# Nanobody swaps against an aspartate aminotransferase family protein

The nanobody covers a helical surface of its target, an aspartate aminotransferase family protein from a Gammaproteobacteria bacterium. The patch is largely polar, with threonines and a histidine set among glutamates and lysines.

Target sequence: MAAGLASLQAFDEDENLRINDLGQRLRKGFNQAFQQSGIKGQALGSGSLSNILFVEGEVANARQSFDSMLRAGEHSKLLHLLMLQKGIASASRLMYCTSTAMTEVEVTKAVTALHESLTELRPFLERDHPESLH

Starting nanobody (VHH): QVQLVESGGGLVQAGGSLRLSCAASGITFSNYAMAWYRQDPGKQRALVARIYPFGGTEYDDSVKGRFTISRDNAKNTVHLQMNSLKPEDTAVYYCNAWDLVRGGSYWGQGTQVTVSS

Modelled complex:
């Protein structure tokens, strides 16, 4: 009993570390995609959870996060749809979770999809929201 | 080790066509945006066309409607179909592979395209 329980707990901890590492890699790749695109935005989160926001810098509280979502509503909707067209599902609009079913392959696919989606989004921002561009 | 090998260049009369090919090895093709660049003597390389892993494409304005980039994932190849060629298209054409995940690029050796009047 005790030895079996300790083995299950160790297995769960190793898998959580792997999933959290995948989440960190996803955020790194997403942030590199924003930097390359010239669009103001970032991926924030911890562990397996990542949110994309169209603001730069530290987001310290819920009001600041909520205000940024209101300002970015149209292009958040469009980016969400572009990612779905590429087969990248989210838990909610622009919230991405890594899971036990994932490997680096799925993370790589999501990062490459974001690169391409931001390239497609840029012309709309140039016309309608130039304040969102560097 | 990553290698990009271009082929299909040569001499062609204005109005003619060429198909450039780039065979890629040593990469996971789906991680890369593939592109063709061209370089006139004494100038910097300029993007001609790019194709992303999910099929999105970008073209320089001077080649839109005349050139078509495509990729064949089964053969790890990228092609540039060049139609209605003009003397201004004369250049060395380079295959480029841009690692969208890790950053950085790999380049082929280049292939000469010469369009005579």
């Amino acid at each position: 009993m005790a030895a079996g329980l300790a083995s299950l707990q160790a297995f769960d901890e190793d898998e959580n570390l792997r999933i959290n590492d995948l989440g960190q890699r996803l955020r790194k790749g997403f942030n590199q995609a924003f930097q390359q695109s010239g669009i103001k935005g970032q991926a924030l989160g911890s562990g397996s959870l990542s949110n994309i926001l169209f603001v730069e810098g530290e987001v310290a509280n819920a009001r600041q996060s909520f205000d940024s979502m209101l300002r970015a509503g149209e292009h958040s909707k469009l980016l969400h749809l572009l990612m779905l067209q590429k087969g990248i599902a989210s838990a909610s609009r622009l919230m991405y979770c890594t899971s036990t079913a994932m490997t680096e392959v799925e993370v790589t696919k999501a990062v490459t999809a974001l690169h391409e989606s931001l390239t497609e989004l840029r012309p709309f921002l140039e016309r309608d929201h130039p304040e969102s561009l560097h | 080790q990553v290698q990009l090998v271009e082929s299909g260049g040569g001499l062609v009369q204005a109005g003619g066509s060429l198909r450039l090919s780039c065979a890629a090895s040593g990469i996971t093709f789906s991680n890369y945006a593939m592109a063709w660049y061209r370089q006139d003597p004494g100038k910097q390389r300029a993007l001609v066309a790019r194709i992303y892993p999910f099929g999105g494409t970008e073209y320089d304005d001077s080649v839109k409607g005349r050139f078509t980039i495509s990729r064949d994932n089964a053969k790890n190849t990228v092609h540039l179909q060049m139609n209605s060629l003009k003397p201004e298209d004369t250049a060395v054409y380079y295959c480029n592979a841009w690692d969208l995940v890790r950053g950085g690029s790999y380049w082929g050796q280049g292939t000469q395209v010469t369009v005579s009047s």

All structures here are modeled, so every effect on binding is a prediction rather than a measurement. Numbering is sequential along each chain, not an antibody scheme. Each step alters the incumbent, the best design so far.

## Step 1: L100→T

Against the starting design, the L100→T variant loses heavily on predicted affinity. In CDR3, L100 rests against target T112 and H115, with a backbone hydrogen bond to H115. The variant has no dependable pose, but a shorter, more polar side chain plausibly covers this spot less well.

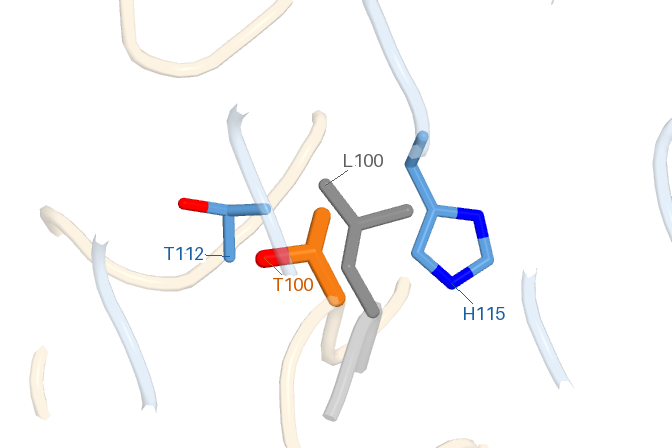
L100→T laid onto the earlier pose, with the old side chain gray, the new one orange, and target T112 and H115 blue. These views use one predicted model apiece and draw its polar contacts as dashes; only those that persist from model to model count as bonds in the text.

## Step 2: F54→G

Binding under F54→G is predicted to be severely impaired. The F54 ring in CDR2 lies against target K86, K109, T112, A113 and E116, while its backbone hydrogen-bonds to E116. Glycine removes the ring and adds flexibility, either of which could explain why the binding mode becomes uncertain.

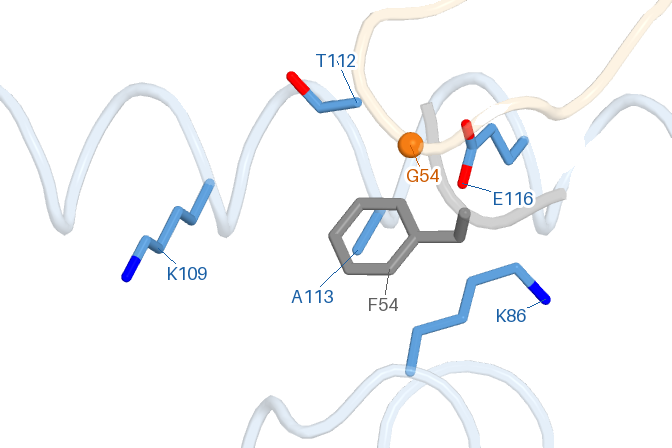
F54→G beside target K86, K109, T112, A113 and E116.

## Step 3: Y52→F + L100→Q

With Y52→F + L100→Q, binding is expected to fall far below the incumbent's. Binder Y52, which meets target E116 and T119 from CDR2, loses its hydroxyl, while a polar amide replaces the leucine over target T112 and H115. No reliable pose emerges, and the two effects cannot be separated.

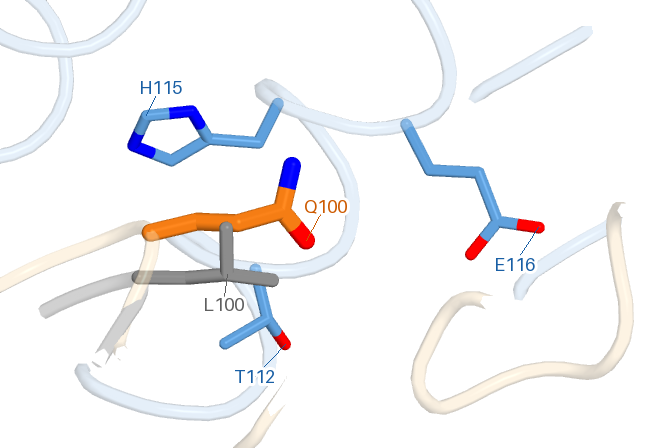
L100→Q laid onto the earlier pose near target T112, H115 and E116.

## Step 4: F54→N

In the modeled complex, the F54→N variant binds far less favorably than the incumbent. Asparagine offers hydrogen bonds but little of the flat, nonpolar surface that F54 spreads between target K86 and T112. Together with the glycine result, this suggests that the ring's packing matters.

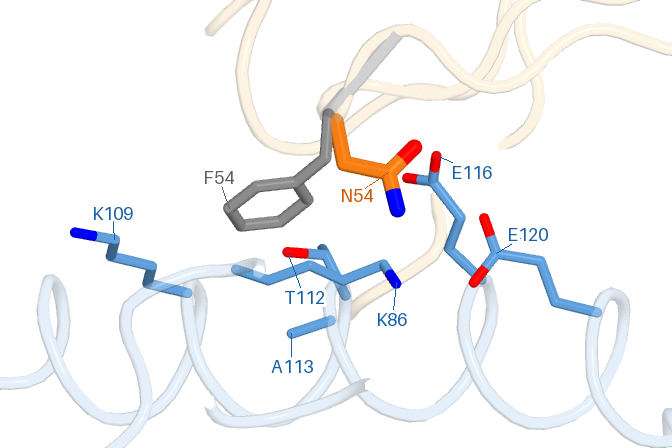
F54→N laid onto the earlier pose among target K86, K109, T112 and E116.

## Step 5: G55→V + L100→H

Introduced together, G55→V + L100→H give a badly compromised predicted affinity. Binder G55 only grazes target E116, but valine could strain the CDR2 turn. Histidine meanwhile puts a polar ring where leucine meets target T112 and H115. With the pose unresolved, either swap may be responsible.

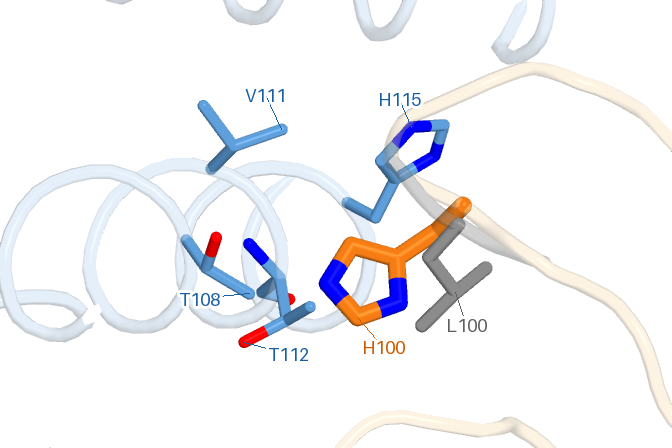
L100→H laid onto the earlier pose near target T108, V111, T112 and H115.

## Step 6: F54→G + W98→Q

If F54→G + W98→Q is engineered in, the target is expected to find the nanobody a looser partner. The pair removes the F54 ring and the CDR3 tryptophan that leans on target Q36. The loss is milder than with F54→G alone, and no trustworthy pose explains why.

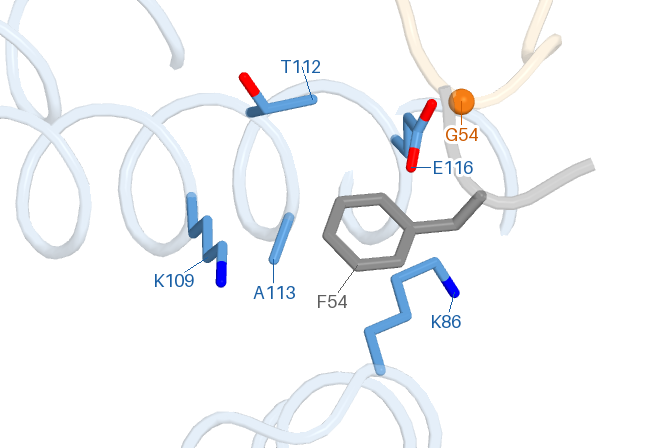
F54→G with target K86, K109, T112, A113 and E116.

## Step 7: Y52→D

Against the incumbent, the Y52→D variant loses by a wide margin on computed affinity. A short carboxylate replaces the ring that covers target E116 and T119. Lost packing and repulsion from that glutamate are both plausible, although the new contacts are unknown.

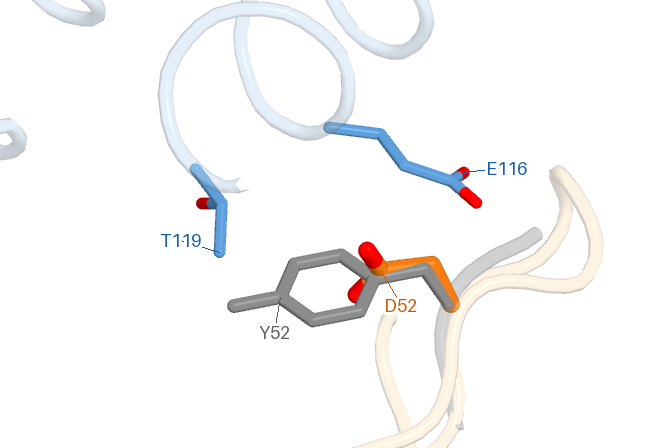
Y52→D laid onto the earlier pose beside target E116 and T119.

## Step 8: Y52→W + L100→W

Modeled binding under Y52→W + L100→W is greatly impaired. Both binder positions already touch the target helix running through T112, H115, E116 and T119. One or both indoles may be too bulky there, but the variant cannot be placed well enough to tell.

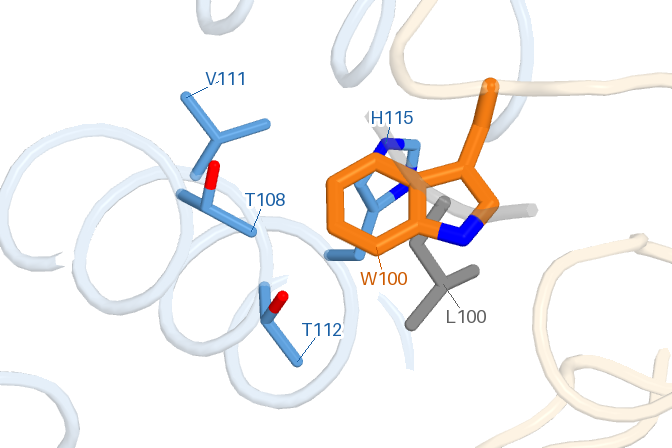
L100→W beside target T108, V111, T112 and H115.

## Step 9: L100→E

With L100→E, binding is expected to decrease sharply. Glutamate brings a charge to leucine's place against target T112 and H115, where shedding its water could be costly. Its pose is uncertain, and the starting design remains the incumbent.

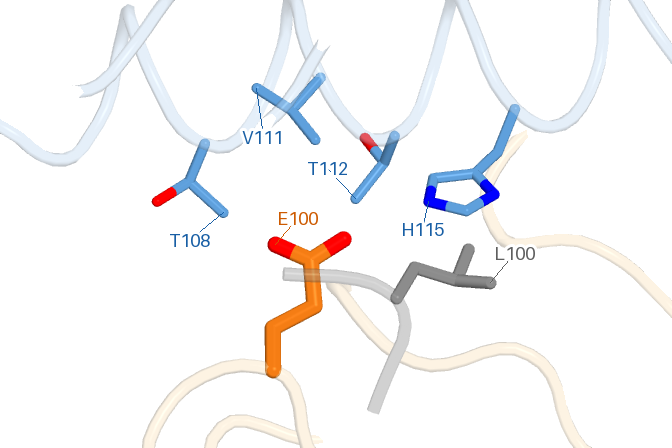
L100→E laid onto the earlier pose near target T108, V111, T112 and H115.

## Step 10: S30→T

In the modeled complex, the S30→T variant binds more favorably than the incumbent and replaces it. This CDR1 position hardly reaches the target, brushing T112 as serine and T108 as threonine, so its own contacts do not explain the gain.

The pose does shift. Binder N31 gains a hydrogen bond to target T108, and binder Y52 reaches target T112 and H115. Binder F54 gives up target K86 and A113, along with its backbone bond to E116. The benefit may come from this reseating.

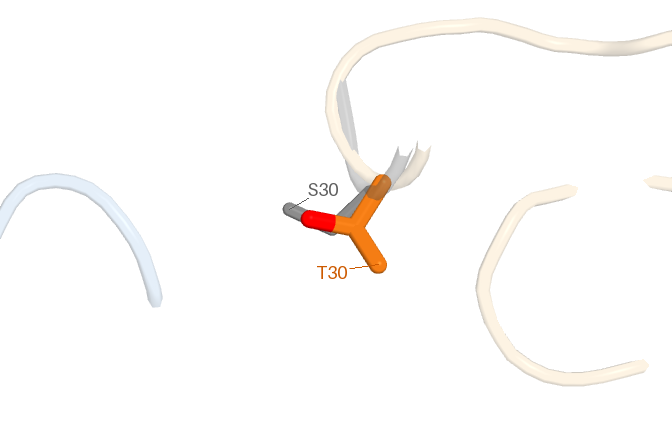
S30→T, with the old binder laid onto the new pose and no target residue close enough to draw.

## Step 11: Y52→F + L100→Y

Introduced into the T30 design, Y52→F + L100→Y gives improved predicted affinity, and both swaps carry forward. Binder L100 touches only target H115 in the incumbent, including a backbone hydrogen bond. Y100 spreads across target V111, T112 and H115 and hydrogen-bonds to the histidine. Binder F52 keeps target H115 and E116 and trades T112 for T119.

As the pose moves again, binder N31 exchanges its bond to target T108 for bonds to T112 and the V105 backbone, and settles against K109. Binder F54 leaves target T108 and K109. Y52→F also appears in step 3, which hints that tyrosine makes the difference, but the background has changed and neither swap is isolated.

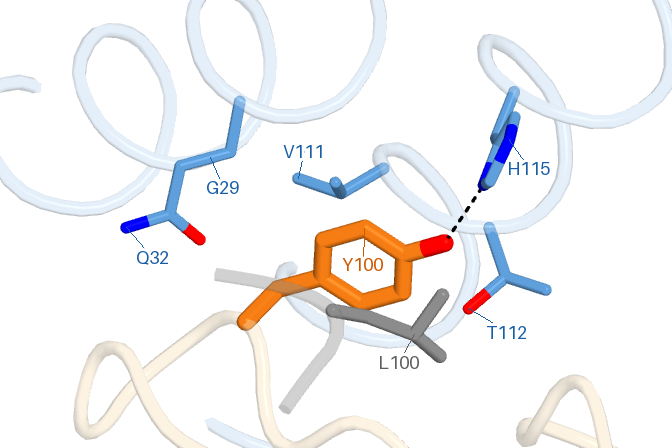
L100→Y among target G29, Q32, V111, T112 and H115.

## Step 12: N31→K + P53→Y

With N31→K + P53→Y engineered in, the nanobody is predicted to be a much looser partner. Lysine removes the amide suited to bonding with the target V105 backbone and brings positive charge near target K109. Tyrosine replaces a compact CDR2 proline resting on target T112. Either could account for the poorly defined complex.

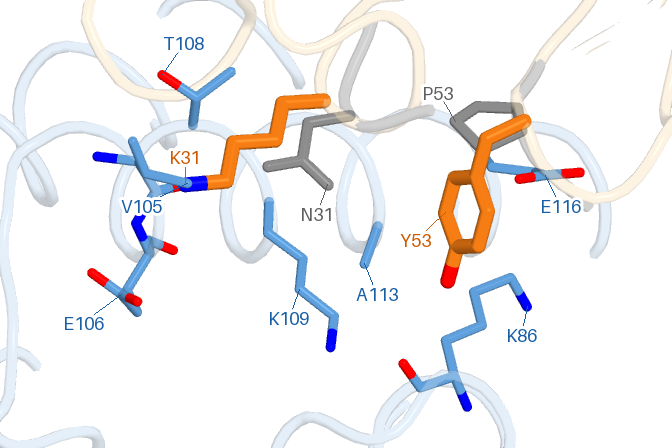
N31→K + P53→Y laid onto the earlier pose near target V105, T108, K109 and E116.

## Step 13: Y100→F + G103→S

Against the incumbent, the Y100→F + G103→S variant loses heavily on predicted affinity. Phenylalanine lacks the hydroxyl that probably makes the bond to target H115. However, binder G103, though scarcely in contact with target Q32, may help shape CDR3. Without a settled pose or a single swap, the loss cannot be pinned on the hydroxyl.

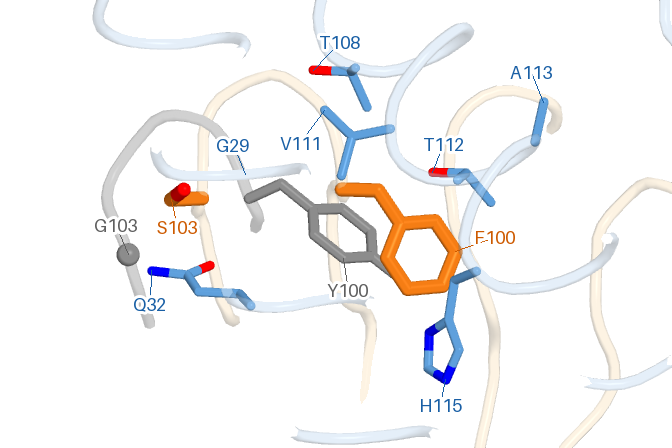
Y100→F + G103→S laid onto the earlier pose near target Q32, V111, T112 and H115.

## Step 14: G56→T

Predicted binding under G56→T is improved, and this variant becomes the incumbent. In CDR2, G56 offers only a backbone hydrogen bond to target E116. Threonine keeps it, adds a side-chain bond to the same glutamate, and nestles against target E116, T119 and E120. These gains appear to outweigh a lost hydrogen bond between binder E58 and target T119.

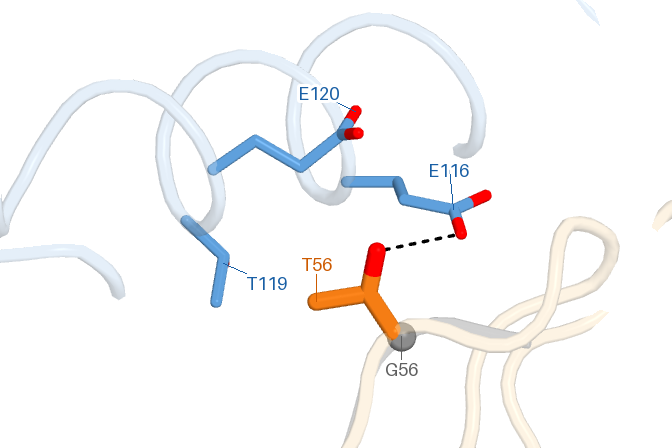
G56→T beside target E116, T119 and E120.

## Step 15: P53→Y

With P53→Y alone, binding is expected to drop far below the incumbent's. Proline sits against target T112 and restrains CDR2, so tyrosine may crowd the helix or reshape the loop, though no firm pose shows which. This swap could account for step 12 by itself, leaving the effect of N31→K unknown.

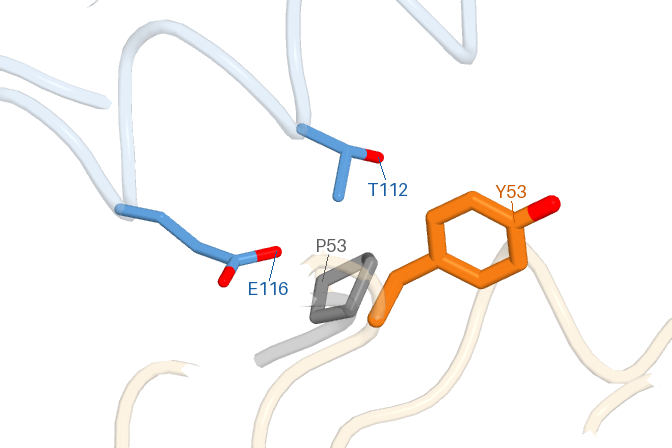
P53→Y beside target T112 and E116.

## S30→T + Y52→F + G56→T + L100→Y

The best design comes from step 14 and carries these four swaps. It is predicted to bind far better than the start, with a confidently modeled interface.

Final sequence: QVQLVESGGGLVQAGGSLRLSCAASGITFTNYAMAWYRQDPGKQRALVARIFPFGTTEYDDSVKGRFTISRDNAKNTVHLQMNSLKPEDTAVYYCNAWDYVRGGSYWGQGTQVTVSS

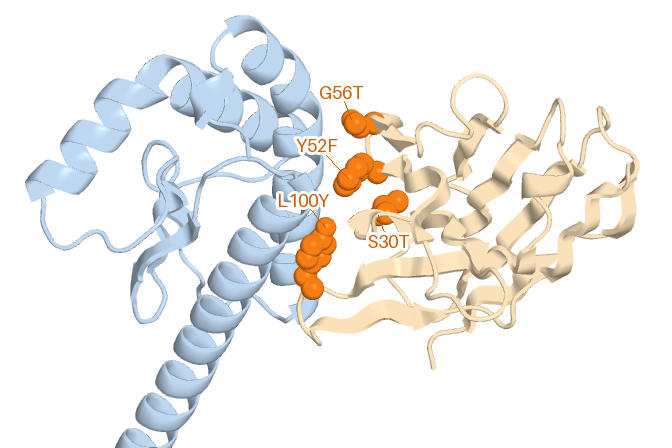
The final complex, with the target pale blue, the binder pale orange and the side chains that differ from the start as orange spheres.

## What this target wants

The predictions favor a binder that follows the target helix from E104 to E120, combining ring packing with neutral hydrogen-bond donors. In CDR2, that means an aromatic F52 over target H115, E116 and T119, a compact P53 on target T112, and the F54 ring against target K86 and E116. The backbone of binder residues 54 to 56 and the T56 hydroxyl converge on target E116.

In CDR3, the models favor Y100 at target V111, T112 and H115, tested only alongside binder F52. Binder W98 meets target Q36, and binder V101 meets target R25, E104 and V107, though neither is tested alone. In CDR1, T30 seems to help indirectly, while N31 bonds to the helix.

The predictions disfavor removing the ring at binder position 54, acids at 52 or 100, threonine at 100 and tyrosine at 53. Paired tryptophans at 52 and 100 also fare poorly, so added aromatic bulk alone is unlikely to help.